# Binder substitutions against a bacterial Apea-like HEPN domain-containing protein

Target sequence: MEERLNNLASEVFRIFARFEYALKAAGFHTGNGDAKPDWQKFAQSLSQTFENPSDAEFRTAVKYILEHPPKKQVIDGGNLSWSDAPPATNLQSDRVLTYVRRVRNNLFHGGKFNGRWFEPERSELLLKHSLTILIVCLQNSDEVRMAFDSE

Starting minibinder: HKLTLAEKFAQDNGMTLEEALKYFQKLQKSAKKEIADGDKDEDVIGDLNLSNFMVAQLKQLLKEQQ

Folding the sequences together gives this model.
Amino acid sequence: MEERLNNLASEVFRIFARFEYALKAAGFHTGNGDAKPDWQKFAQSLSQTFENPSDAEFRTAVKYILEHPPKKQVIDGGNLSWSDAPPATNLQSDRVLTYVRRVRNNLFHGGKFNGRWFEPERSELLLKHSLTILIVCLQNSDEVRMAFDSE
Amino acid sequence: HKLTLAEKFAQDNGMTLEEALKYFQKLQKSAKKEIADGDKDEDVIGDLNLSNFMVAQLKQLLKEQQ
Repeated sequence: MEERLNNLASEVFRIFARFEYALKAAGFHTGNGDAKPDWQKFAQSLSQTFENPSDAEFRTAVKYILEHPPKKQVIDGGNLSWSDAPPATNLQSDRVLTYVRRVRNNLFHGGKFNGRWFEPERSELLLKHSLTILIVCLQNSDEVRMAFDSE
Repeated sequence: HKLTLAEKFAQDNGMTLEEALKYFQKLQKSAKKEIADGDKDEDVIGDLNLSNFMVAQLKQLLKEQQ
């Protein structure tokens, strides 16, 4: 279990790094200078995909993420803390993709990686479903997929 | 044999442990700067936590090699 979780976590981290590069390369970026990926603009481009999920595996992944929402990391009084605050959005794609980013962000919660996974069965499902969602996003965005595959 | 997460990252990216440490120290410095500039984006906070964990693990691994 633990080695499988470590492999999934490494895969998620690697896929996210490549995805964020692909977003910027495909024009989904914000700011000047050091461009940041624009996940909100990307999510908006996929609104229909998430409102009308046709694939059963994708529907299952979206349902799981929505039913088991990852907590938000916040800085409170100079310290790391946790919030149950849902994403501030009315768009299902933006909500789901924010939760998927939280899965990546929460992988390295301090102390939790000192050789033991917190809630390993839930963590495995969050990681697997996040990968499913990201793959479907690539399948539904030619420009991002092309940039993702070119690396 | 079971690799730590930091060792797996270095291996998957063709990095030595020293190169991986420098990579995450750069990420850590960038995330700290954005937060100090008032950016409270949860993704920037996530980058800080990721880099803090990886820097700590890599420093320990490099210490154990000596």

Every structure and binding outcome described here is a computational prediction, not a measurement.

## Step 1

Problem: Binder F53, in helix 3, rests against target F108 and F113. Is F53L predicted to harm binding?

Solution: No, it is neutral. Leucine reaches both rings, suggesting that a hydrophobic side chain suffices. The working design, the best so far, stays unchanged.

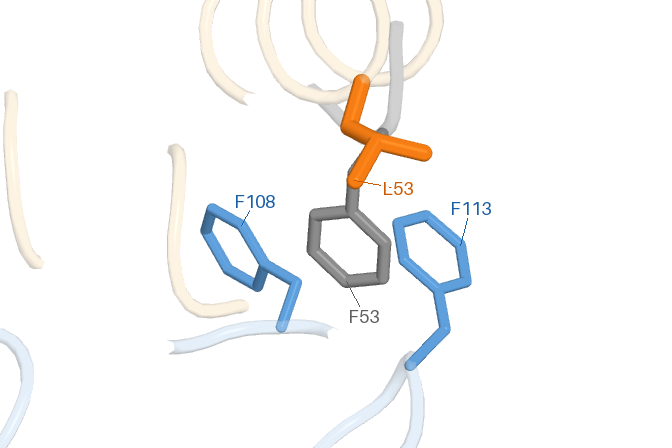
F53L beside target F108 and F113, with the old side chain gray, the new one orange and target residues blue. The close-ups each come from a single predicted structure, whose polar contacts are dashed; a bond that most other predictions lack is treated as absent in the text.

## Step 2

Problem: Binder D43, in helix 3, forms a salt bridge with target R101 and a hydrogen bond with N105. What would you expect from D43Q?

Solution: Expect weaker binding. No reliable bound arrangement emerges; the longer glutamine may fit poorly here.

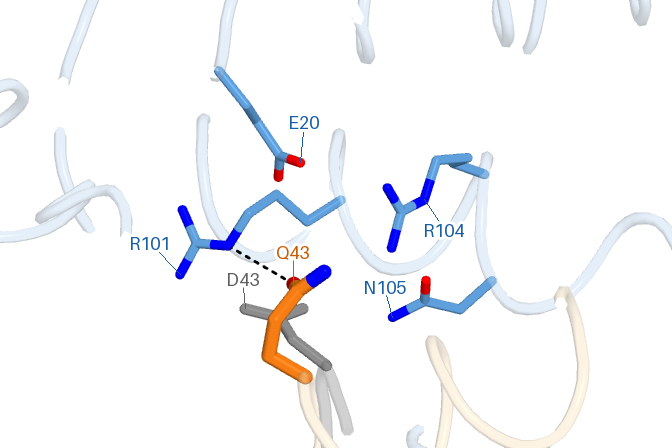
D43Q with target E20, R101, R104 and N105.

## Step 3

Problem: Is D43N, at the same site between target R101 and N105, predicted to bind worse than the working design?

Solution: No, it is about equivalent. Asparagine keeps the N105 hydrogen bond but loses R101, while binder M54 leaves target F108. Aspartate's size and hydrogen bonding apparently matter more than its charge. D43 stays.

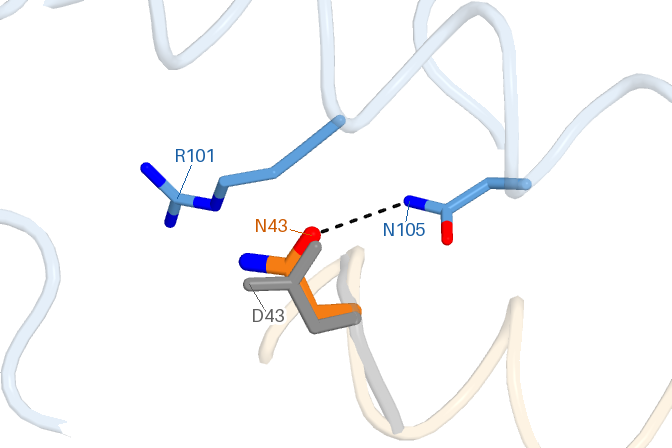
D43N with target R101 and N105.

## Step 4

Problem: Binder E34, in helix 2, forms a salt bridge with target K36. Is E34P a predicted improvement?

Solution: No, it is a setback, and the binder's placement becomes uncertain. Proline removes the charge and, lacking a backbone amide hydrogen, may also disrupt the helix.

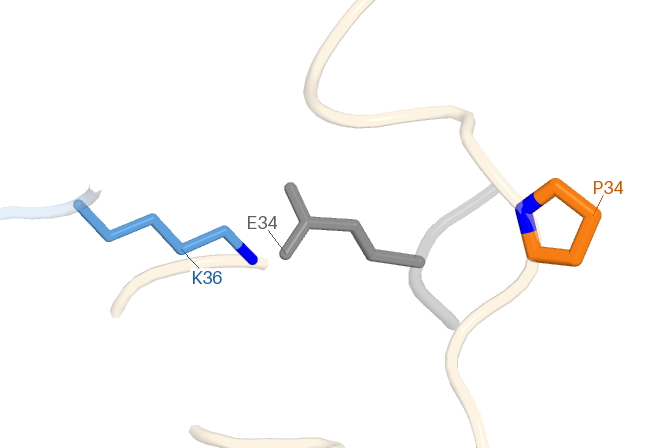
E34P with target K36.

## Step 5

Problem: Binder D39, in a loop, also pairs with target K36. Is D39A tolerated without loss of predicted affinity?

Solution: Yes, with affinity about unchanged. Alanine makes no lasting contact, so this bridge seems dispensable, perhaps because E34 can serve the same lysine. The substitution is not adopted.

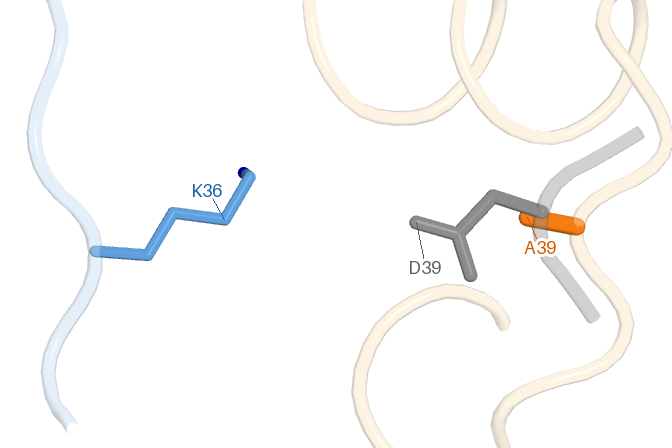
D39A with target K36.

## Step 6

Problem: Binder K8 (helix 1) touches target S10, F24 (helix 2) touches F13, and D43 engages R101 and N105. Is K8R+F24I+D43S predicted to be deleterious?

Solution: Yes, and no dependable complex is modelled. Serine may fall short of N105, or isoleucine of F13, but no single substitution can be blamed.

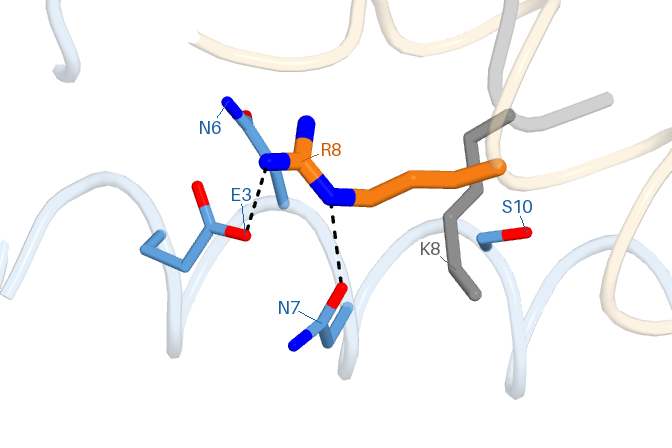
K8R with target E3, N6, N7 and S10.

## Step 7

Problem: Binder N13, in helix 1, has no consistent target contact. What would you expect from N13M?

Solution: Expect much stronger binding. Methionine lies against target R14, and binder L50 gains contact with target R104. A flexible, nonpolar side chain plausibly extends the buried surface along the target's helix. N13M joins the working design.

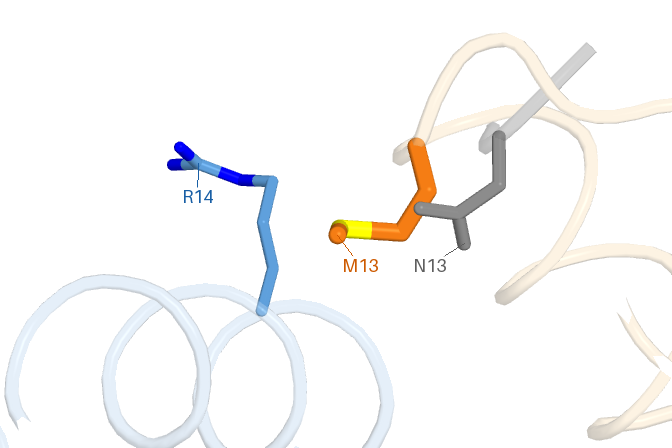
N13M with target R14.

## Step 8

Problem: Binder I45, in helix 3, sits against target strand residues Q73, V74 and I75. Is the I45F variant worse in the predictions?

Solution: Yes, it is worse. Phenylalanine keeps those neighbours and adds target L80, but binder L50 loses target R104. The bulkier ring may nudge helix 3 out of place.

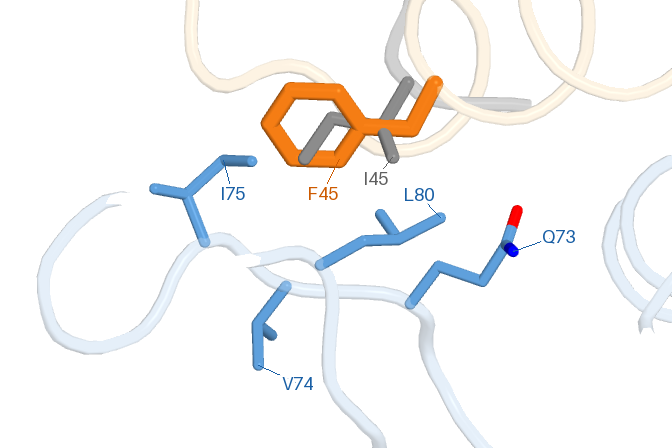
I45F with target Q73, V74, I75 and L80.

## Step 9

Problem: Binder N52, in helix 3, makes no persistent contact with the target. Is N52I a predicted improvement?

Solution: Yes, and it is carried forward. Isoleucine also stays off the target, so the effect seems indirect, perhaps through the binder's own packing. In helix 1, K8 gains a hydrogen bond to target N7 and F9 meets target A9 and S10, while L5 leaves S10 and M13 leaves R14.

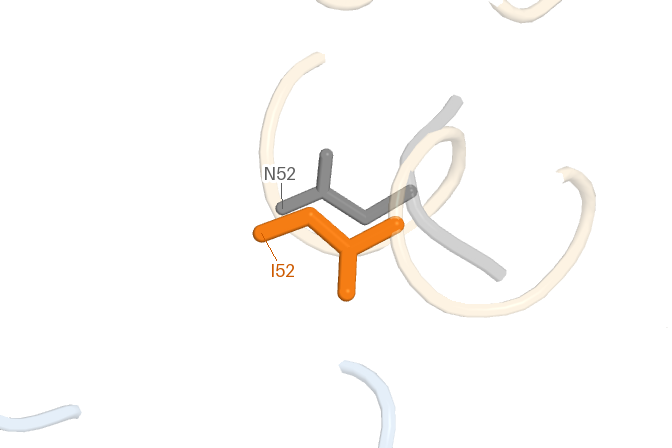
N52I, with no target residue close enough to draw.

## Step 10

Problem: Binder L5, in helix 1, nestles against target N6, F108 and F113. Is L5Y tolerated without loss of predicted affinity?

Solution: No, much affinity is lost. The binder shifts, and tyrosine lands on target A9, S10 and F13. Binder D12 gains a salt bridge to target R14, but K8 loses N7. Tyrosine is probably too large for leucine's niche.

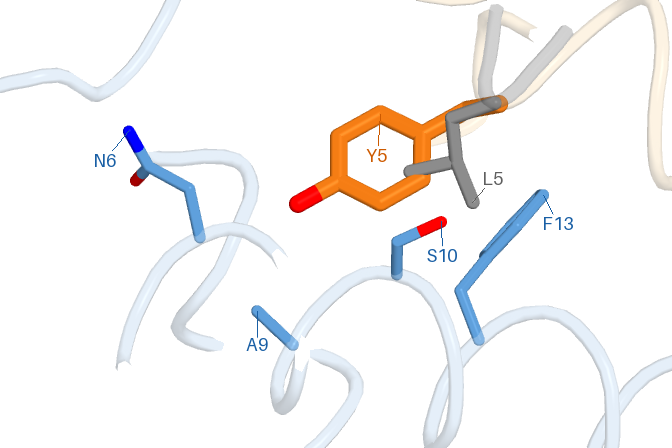
L5Y with target N6, A9, S10 and F13, the old binder laid onto the new pose.

## Step 11

Problem: Binder E42, in helix 3, lies against target K72 and forms a salt bridge with R102. Is E42I predicted to be deleterious?

Solution: Yes, severely, and the binder finds no convincing position. Isoleucine cannot pair with either positive side chain, which likely explains the loss.

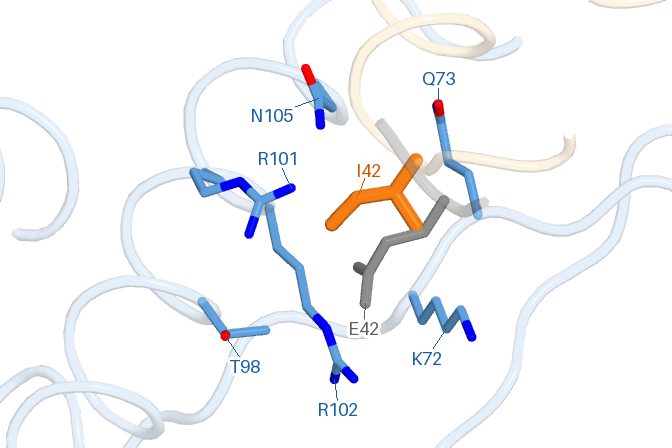
E42I with target K72, Q73, T98, R101, R102 and N105.

## Step 12

Problem: Binder V55, in helix 3, has no regular target partner. What would you expect from V55I?

Solution: Expect roughly unchanged binding, as suits a conservative change that still misses the target. Binder K8 gains target S10, and binder L50 loses target F13. V55 stays.

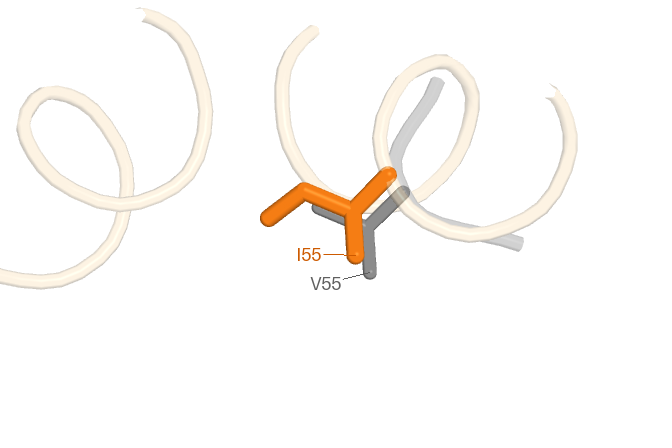
V55I, with no target residue near enough to show.

## Step 13

Problem: Binder K8 now touches and hydrogen-bonds to target N7. Is K8M predicted to bind worse than the working design?

Solution: No, it binds better and is kept. The binder shifts, placing methionine against target R14. Binder L5 trades target N6 for S10 and F13, while F9 trades A9 and S10 for A17. An uncharged chain probably sits beside arginine more comfortably than lysine can.

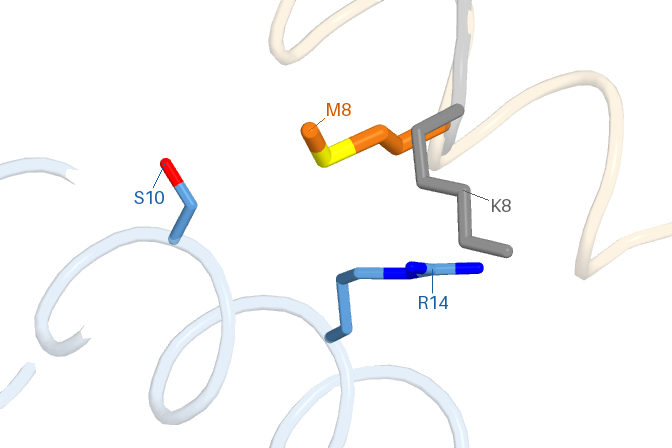
K8M with target S10 and R14, the old binder laid onto the new pose.

## Step 14

Problem: Binder M8 touches target R14, F9 (helix 1) touches F13 and A17, and L50 (helix 3) touches F13 and F108. Is M8L+F9W+L50A a predicted improvement?

Solution: Yes, and all three enter the working design. Each position keeps its partners, and tryptophan adds R14. Binder F24 regains target F13, while binder K26 stops packing against target D34. The small alanine may make room for the larger ring, but the individual contributions cannot be separated.

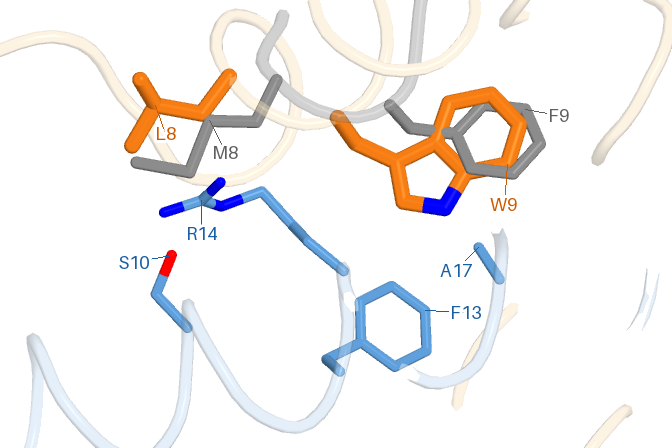
F9W and M8L with target S10, F13, R14 and A17.

## Step 15

Problem: Binder D43 still engages target R101 and N105. Is D43E tolerated without loss of predicted affinity?

Solution: No, affinity falls sharply. Glutamate keeps both partners and adds a salt bridge to target R104, but approaches the like-charged target E20. Binder N49 loses target F108, and F53 loses G111 and K112. As with glutamine, the extra length seems unwelcome, here probably compounded by repulsion.

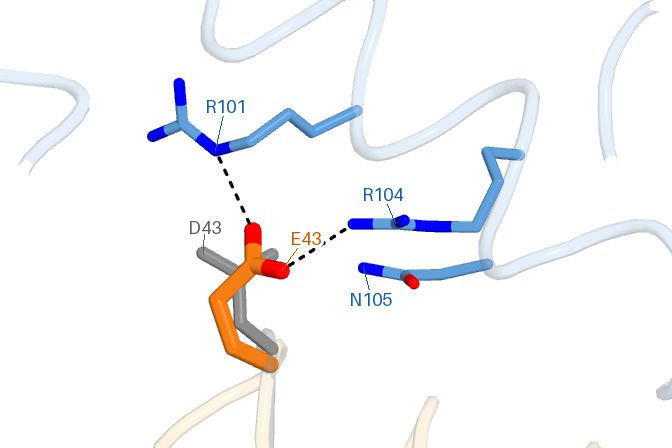
D43E with target R101, R104 and N105.

## Step 16

Problem: Binder M13 now rests against target A17. Is the reversion M13N predicted to be deleterious?

Solution: Yes. Asparagine holds no stable contact, and binder N49 and F53 lose the same partners as in step 15. This supports a nonpolar side chain here, so M13 stays.

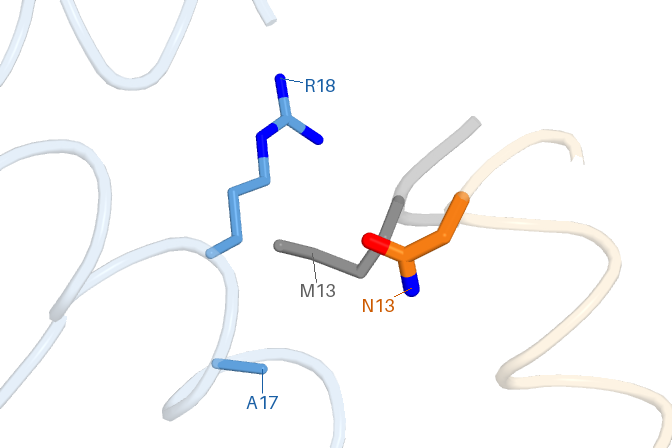
M13N with target A17 and R18.

## What this target wants

The best design comes from step 14 and carries K8L+F9W+N13M+L50A+N52I. It is predicted to bind far better than the start, with a confidently modelled interface.

Final sequence: HKLTLAELWAQDMGMTLEEALKYFQKLQKSAKKEIADGDKDEDVIGDLNASIFMVAQLKQLLKEQQ

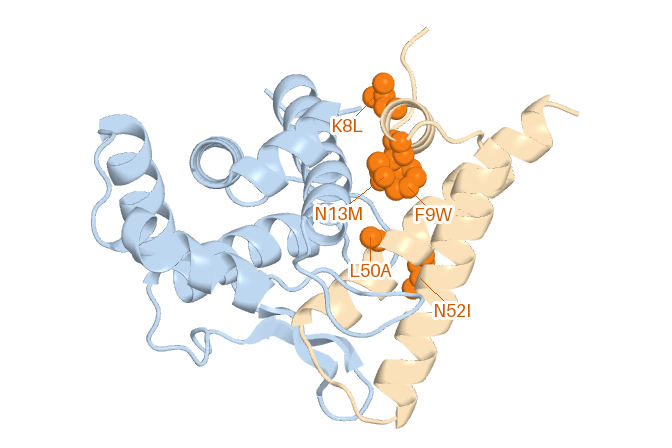
The final complex, with the target pale blue, the binder pale orange and side chains that differ from the start as orange spheres.

The predictions favor a nonpolar face on binder helix 1, with L8, W9 and M13 covering target F13, R14 and A17, and D12 pairing with R14. Target F108 and F113 suit leucine at binder position 5 and phenylalanine or leucine at 53. Binder I45 fits the target strand, and I52 appears to help indirectly. Like L8 and W9, A50 is supported only in combination.

Against the target's basic patch, the predictions favor glutamate at binder position 42 for R102, and a short hydrogen-bonding side chain, aspartate or asparagine, at 43 for N105. They disfavor bulky rings at 5 and 45, isoleucine at 42, longer side chains at 43, proline at 34 and asparagine at 13. An added contact or salt bridge does not by itself mean better predicted binding.